# Nanobody substitutions against plasmid maintenance system killer protein

The target is a bacterial plasmid maintenance system killer protein.

Target sequence: MIRSFIDKDAEKIWLGERSRRLPADIQLVARRKLRMLNAAAHLDDLRIPPANRLEALKGQQRGQYSIRINDQWRICFRWMEGDVVQVEIVDYH

Starting nanobody, numbered sequentially rather than by an antibody scheme: EVQLVESGGGVVQPGGSLRLSCAASGFTLSKAILYWYRQAAGIERELIASIFPGGSTNYVDSVKGRFTISRDNSENTMYLQMNSLRAEDTGLYYCAALYFSYSEYVPDYWGQGTLVTVSS

Computed backbone of the complex, before any changes:
Amino acid sequence: MIRSFIDKDAEKIWLGERSRRLPADIQLVARRKLRMLNAAAHLDDLRIPPANRLEALKGQQRGQYSIRINDQWRICFRWMEGDVVQVEIVDYH
Amino acid sequence: EVQLVESGGGVVQPGGSLRLSCAASGFTLSKAILYWYRQAAGIERELIASIFPGGSTNYVDSVKGRFTISRDNSENTMYLQMNSLRAEDTGLYYCAALYFSYSEYVPDYWGQGTLVTVSS
Repeated sequence: MIRSFIDKDAEKIWLGERSRRLPADIQLVARRKLRMLNAAAHLDDLRIPPANRLEALKGQQRGQYSIRINDQWRICFRWMEGDVVQVEIVDYH
Repeated sequence: EVQLVESGGGVVQPGGSLRLSCAASGFTLSKAILYWYRQAAGIERELIASIFPGGSTNYVDSVKGRFTISRDNSENTMYLQMNSLRAEDTGLYYCAALYFSYSEYVPDYWGQGTLVTVSS
């Protein structure tokens, strides 16, 4: 279950609101991916679909994971015993 | 055309049981992430149960041990078995599916909902 956000725009999308900062064309896909995160029982559930490209992050983001919205945008989060915390939507230009 | 049709809602006494069905047409349920949501009056829809293509299931704490999500791939139908029903389980129950191909995302599909009323 999603328990927290560190990104107010990601939280707005989760609550059904529109973000003014994020591109309009990613927000519907982002909400679908957030529903997937909220529904997952195990981290490996998020390897489906393969286009998520579930990735463990390195360096200063160690302990975080990401799934892709598209080639530019990702959802980053921490996995804690079946819960998803510190969710944010990140521009990976 | 993709459709999801819920059935099995009704009026039941506290402690009772209901089995909801979600019949799918236009896609294969076995390849989708499947959800049950409920909506009480004046509240946003909440996820209550999920099942992934690999068979992994998840439940919110309020229904854990009382509700069971399942699917029958031969009938292209998902189920929610609801036991030990409580007044707070009253609401409109929706099935939803996230169906996808290997390389593409498709929109979420939603049913129209089936009403469950738990009252004495």

All structures and outcomes here are model predictions, not experimental measurements.

1. The starting nanobody receives Ala32→Tyr in CDR1 and Pro107→Ile in CDR3. Ala32 has no stable target contact, and Pro107 only grazes target Arg32. With both introduced, the binder is predicted to become far weaker. No reliable pose emerges, so neither substitution can be singled out, and the start remains the running best.

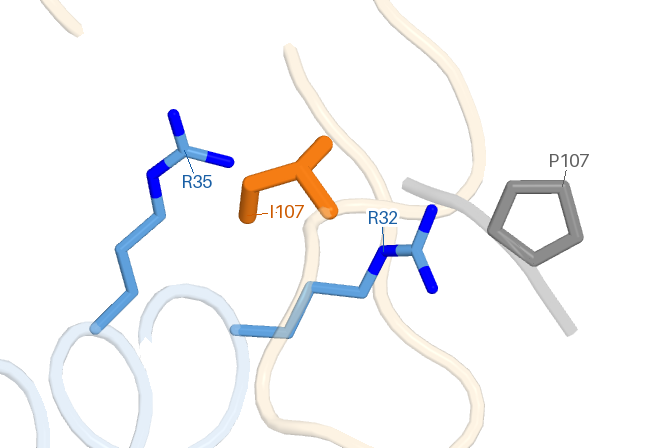
Pro107→Ile overlaid on the earlier pose, with the old side chain gray, the new one orange, and target Arg32 and Arg35 blue. In every panel, a dashed line is a polar contact in that particular model; a bond that most other predictions lack is treated as absent in the text.

2. This design pairs Phe52→Val in CDR2 with Tyr102→Asp in CDR3. Phe52 lies against target Met36, Ala39, Ala40 and Asp45, while Tyr102 makes no lasting contact. The predicted binding verdict is favorable, and both substitutions enter the running best. Val52 touches only target Ala39, and Asp102 reaches target Ala51. Binder Tyr35 gains a hydrogen bond to the target backbone as binder Ser50 loses one. The smaller valine may let the nanobody settle differently, though its effect is not isolated.

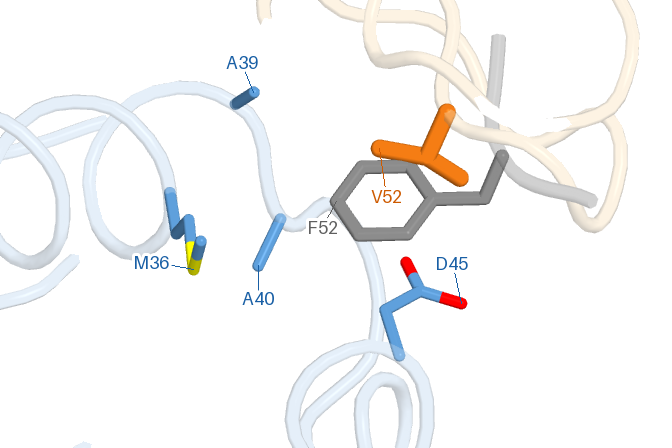
Phe52→Val beside target Met36, Ala39, Ala40 and Asp45.

3. Ala32→Phe alone changes a CDR1 residue with no regular target contact. The variant is predicted to engage far less strongly than the running best, and its placement is uncertain. Since design 1 also puts a ring here, a plausible inference is that CDR1 needs a small residue to keep its shape.

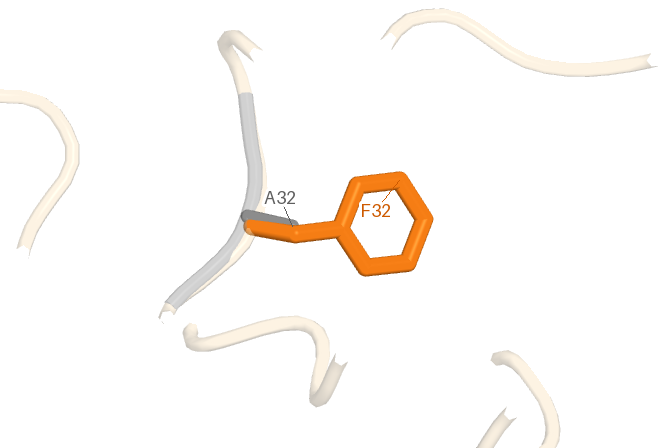
Ala32→Phe overlaid on the earlier pose, with no target residue near enough to draw.

4. Ser50→Leu in CDR2 accompanies Asp108→Trp in CDR3. Ser50 rests against target Ala39, and Asp108 forms a salt bridge with target Arg35. Predicted recognition is far poorer than in the running best, with no dependable pose. Leucine may crowd a close approach to the target helix, and tryptophan cannot supply the negative charge that suits arginine.

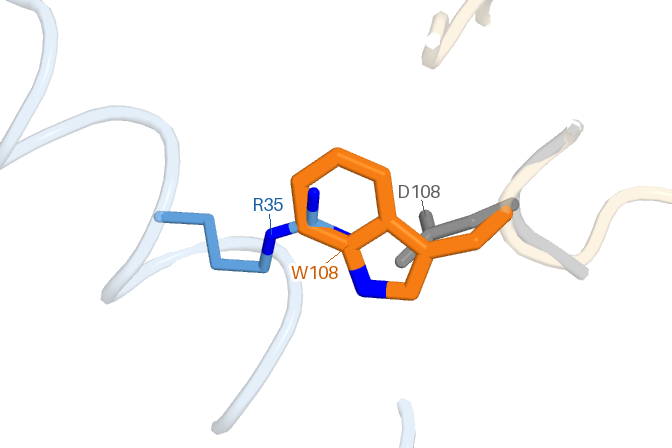
Asp108→Trp overlaid on the earlier pose, near target Arg35.

5. Phe100→Gly removes a CDR3 ring that contacts target Met36, Ile48 and Pro49. Against the running best, computed binding is far worse, and the model finds no convincing arrangement. This lone substitution shows that Phe100 matters, probably because it covers a hydrophobic patch; glycine may also loosen the loop.

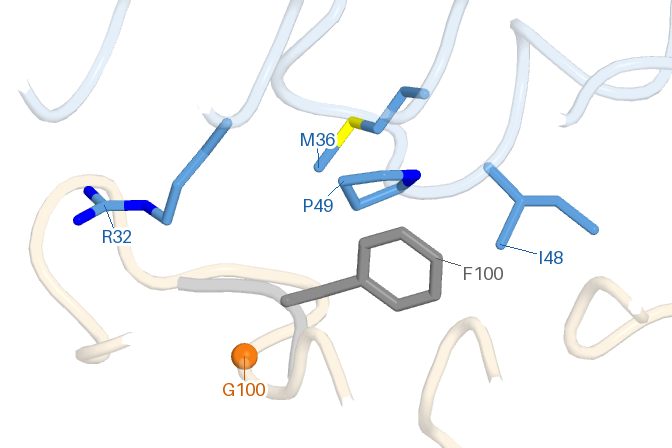
Phe100→Gly with target Arg32, Met36, Ile48 and Pro49.

6. Next come Asn58→Gly in CDR2 and Tyr105→Glu in CDR3. Asn58 touches target Met1 and hydrogen-bonds to the backbone of target Asn38, Ala39 and Ala40; Tyr105 lies along target Leu28, Val29 and Arg32. The result is a large loss of predicted affinity, without a trustworthy pose. Removing the amide's hydrogen bonds, placing a charge beside nonpolar side chains, or both could be responsible.

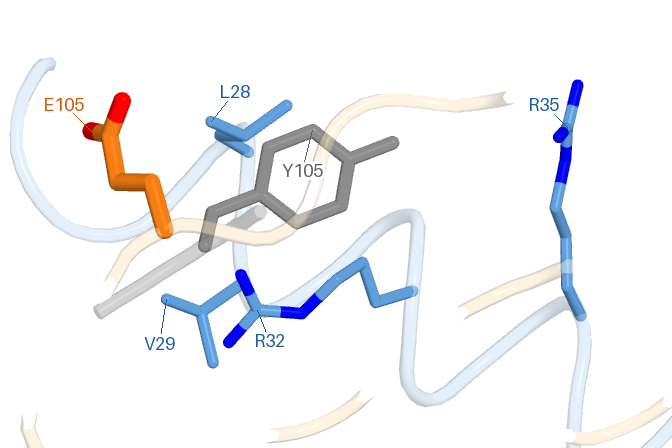
Tyr105→Glu with target Leu28, Val29, Arg32 and Arg35.

7. Tyr35→Phe in CDR1 is combined with Ser56→Val in CDR2. Tyr35 contacts target Arg35 and Ala39 and hydrogen-bonds to that arginine's backbone, while Ser56 hydrogen-bonds to target Asp45. Once both are introduced, the modelled binder becomes much weaker and cannot be placed reliably. Each substitution removes a hydroxyl, suggesting that at least one of these polar groups is important.

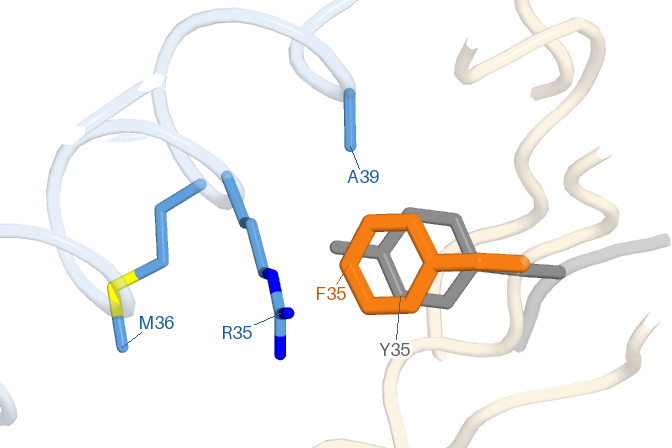
Tyr35→Phe near target Arg35, Met36 and Ala39.

8. The substitutions are Tyr59→Val in CDR2 and Leu98→Tyr in CDR3. Tyr59 brushes target Met1, and Leu98 sits against target Arg32 and Met36. The computed verdict on binding is unfavorable. Val59 remains peripheral, while Tyr98 leaves target Met36 and hydrogen-bonds to target Arg35. Binder Ile33 also loses target Ala39. The new hydrogen bond may not repay the lost nonpolar packing.

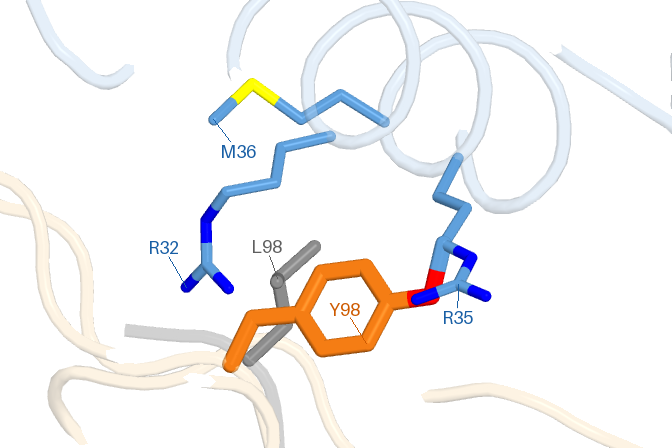
Leu98→Tyr among target Arg32, Arg35 and Met36.

9. Tyr99→Leu and Tyr105→Gly both alter CDR3. Tyr99 hardly reaches target Arg32, whereas Tyr105 covers target Leu28, Val29 and Arg32. This variant is expected to engage much less strongly than the running best, and no clear pose results. Like design 6, it removes the Tyr105 ring, which hints at a role for it, but both designs carry a second substitution.

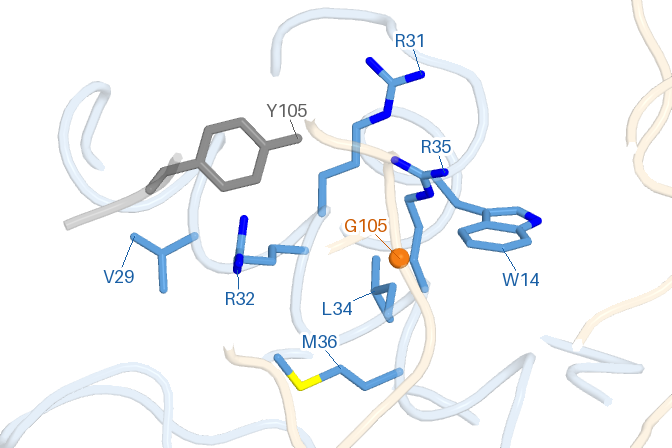
Tyr105→Gly overlaid on the earlier pose, with target residues including Val29, Arg32, Arg35 and Met36.

10. Leu34→Val in CDR1 and Ser103→Asp in CDR3 replace residues that lack persistent target contacts. Predicted recognition is about equal to that of the running best, so neither is kept. Asp103 meets target Ala51 and binder Val52 reaches target Asp45, while binder Tyr105 leaves target Leu28. These shifts may be minor or may cancel.

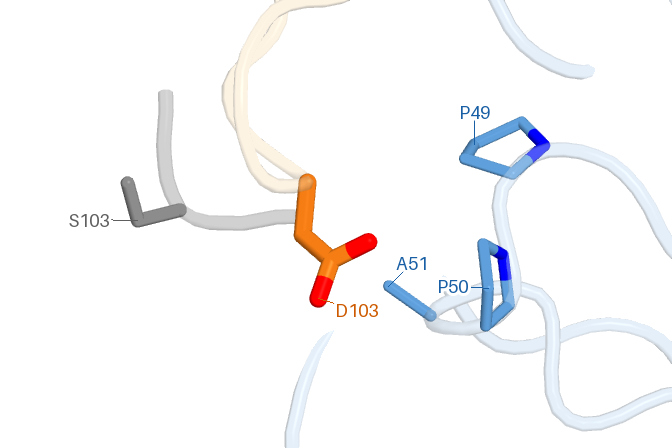
Ser103→Asp near target Pro49, Pro50 and Ala51, with the old binder overlaid on the new pose.

11. Leu98→Phe and Tyr99→Phe change neighbors in CDR3. Leu98 contacts target Arg32 and Met36, and Tyr99 skims that arginine. Relative to the running best, modelled binding is worse. Phe99 stays marginal, but Phe98 trades leucine's partners for target Arg35, and binder Tyr105 loses target Arg32. As in design 8, a ring at position 98 seems to fit this helix less well than a branched aliphatic chain.

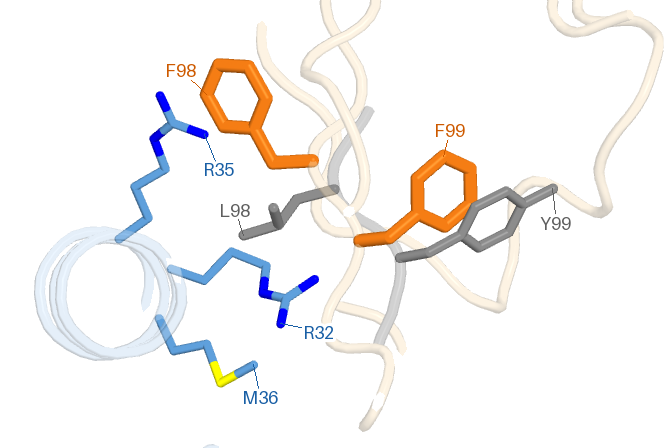
Leu98→Phe and Tyr99→Phe with target Arg32, Arg35 and Met36.

12. Tyr35→Glu in CDR1 comes with Asp102→Ile in CDR3. Tyr35 leans on target Arg35 and Ala39 and bonds to the target backbone; Asp102 touches target Ala51. Predicted affinity falls. Glu35 forms a salt bridge with target Arg35 but gives up tyrosine's contacts, and Ile102 finds no stable partner. Charge pairing apparently does not make up for what is lost.

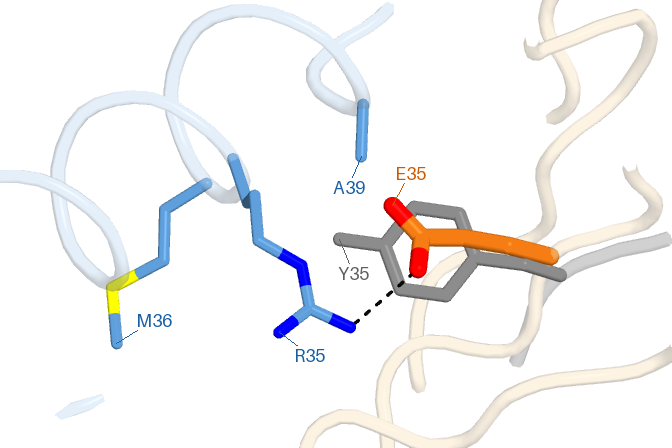
Tyr35→Glu beside target Arg35, Met36 and Ala39.

13. Ser103→Asp is now paired with Pro107→Ala, both in CDR3, where neither old residue consistently touches the target. With these introduced, the binder is predicted to become far tighter, making this the running best. Asp103 grazes target Pro50 and Ala51, and Ala107 has no steady partner. Elsewhere, binder Glu104 gains a salt bridge with target Arg68, and binder Tyr105 leaves target Leu28 and Arg32. Since Asp103 brings no net gain in design 10, removing proline may let the loop rearrange, although Ala107 is not tested alone.

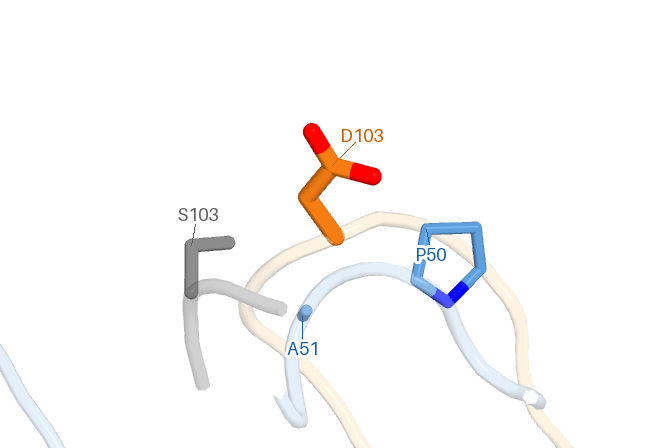
Ser103→Asp near target Pro50 and Ala51, with the old binder overlaid on the new pose.

14. Ser56→Lys and Asn58→Met both fall in CDR2. Ser56 hydrogen-bonds to target Asp45; Asn58 touches target Met1 and bonds to the backbone of target Ala39 and Ala40. Computed recognition is far poorer than in the running best, and the pose is unresolved. Lysine could in principle pair with aspartate, but this stretch seems to need short polar side chains.

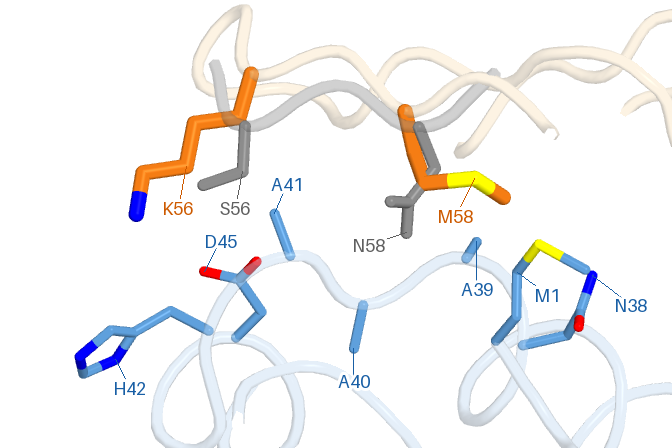
Asn58→Met and Ser56→Lys with target residues including Met1, Ala39, Ala40 and Asp45.

15. Asn58→Pro in CDR2 joins Leu98→Phe in CDR3. Asn58 has the contacts just described, and Leu98 now rests on target Arg32 and Arg35. Compared with the running best, predicted binding is much worse, with no credible pose. Proline cannot donate hydrogen bonds and may distort the backbone. Phe98, also present in design 11, may contribute.

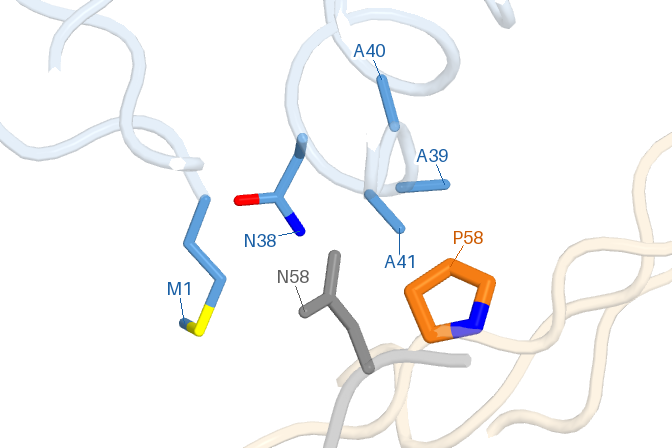
Asn58→Pro near target Met1, Asn38, Ala39, Ala40 and Ala41.

16. This design carries Val52→Trp in CDR2 and Val106→Ile in CDR3. Val52 touches target Ala39 and Asp45; Val106 contacts target Arg32 and Met36, and its backbone hydrogen-bonds to that arginine. Predicted affinity drops sharply. Trp52 recovers the contacts of the original phenylalanine, while binder Tyr35 loses its hold on target Arg35. Ile106 exchanges target Met36 for Val29. Together with design 2, this suggests that bulk at position 52 displaces Tyr35, though isoleucine may share the cost.

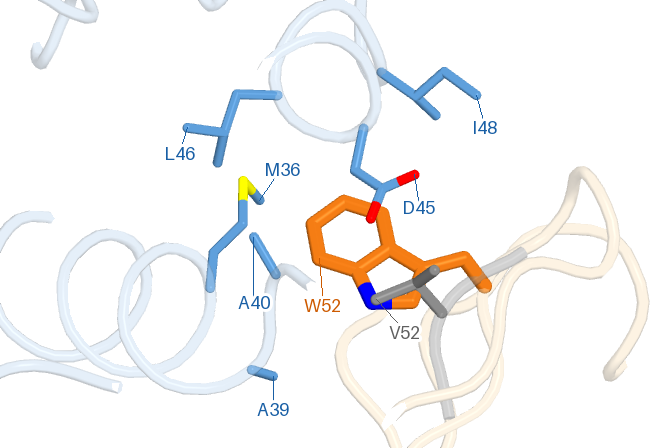
Val52→Trp with target residues including Met36, Ala39, Ala40 and Asp45.

17. Val106→Leu alone changes the CDR3 residue lying against target Arg32 and Met36. The predicted binding verdict is favorable, and the substitution is kept. Leu106 preserves those contacts and the backbone hydrogen bond, while binder Leu98 regains target Met36. The longer side chain probably fills out the hydrophobic packing around that methionine.

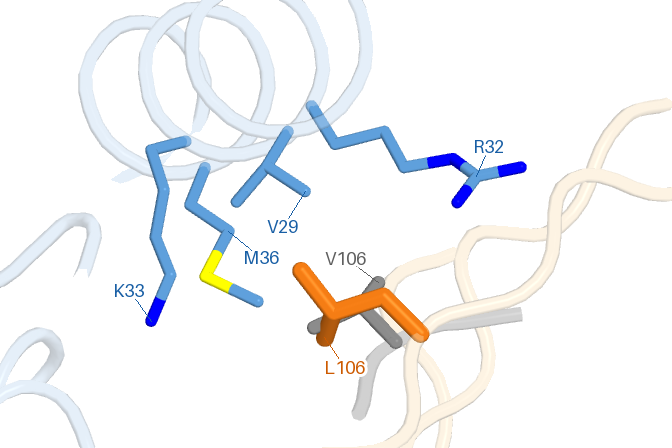
Val106→Leu beside target Val29, Arg32, Lys33 and Met36.

Design 17 is the best overall and is predicted to bind far better than the start, with a confidently modelled interface. It carries Phe52→Val, Tyr102→Asp, Ser103→Asp, Val106→Leu and Pro107→Ala.

Final sequence: EVQLVESGGGVVQPGGSLRLSCAASGFTLSKAILYWYRQAAGIERELIASIVPGGSTNYVDSVKGRFTISRDNSENTMYLQMNSLRAEDTGLYYCAALYFSDDEYLADYWGQGTLVTVSS

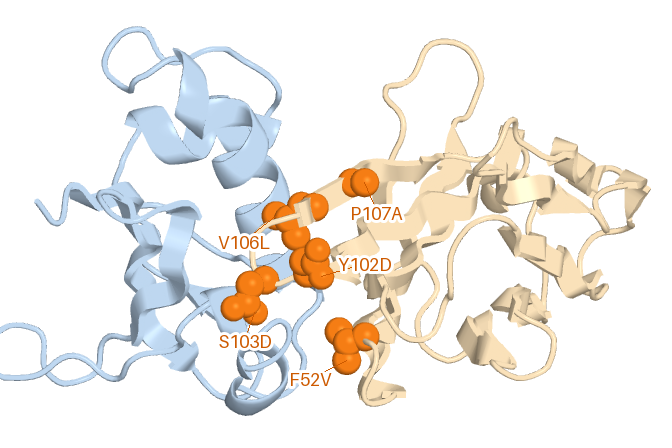
The final complex, with the target pale blue, the binder pale orange, and side chains that differ from the start as orange spheres.

The predictions favor a hydrophobic center around target Met36. Binder Ile33, Leu98 and Leu106 supply aliphatic packing there, and the Phe100 ring extends it to target Ile48 and Pro49. Alongside, they favor well-placed hydrogen bonds: binder Tyr35 to the backbone of target Arg35, binder Asn58 to the backbone of target Ala39 and Ala40, and binder Ser56 to target Asp45.

They also favor acidic CDR3 residues, with Asp108 facing target Arg32 and Arg35, Glu104 facing target Arg68, and Asp103 bonding to the backbone of target Ala51. Small side chains appear to suit binder positions 32, 50, 52 and 107. Much of this rests on paired substitutions, but the predictions argue against adding bulk at those positions, putting a ring at 98, stripping the rings from 100 or 105, or replacing the hydrogen-bonding groups at 35, 56 and 58.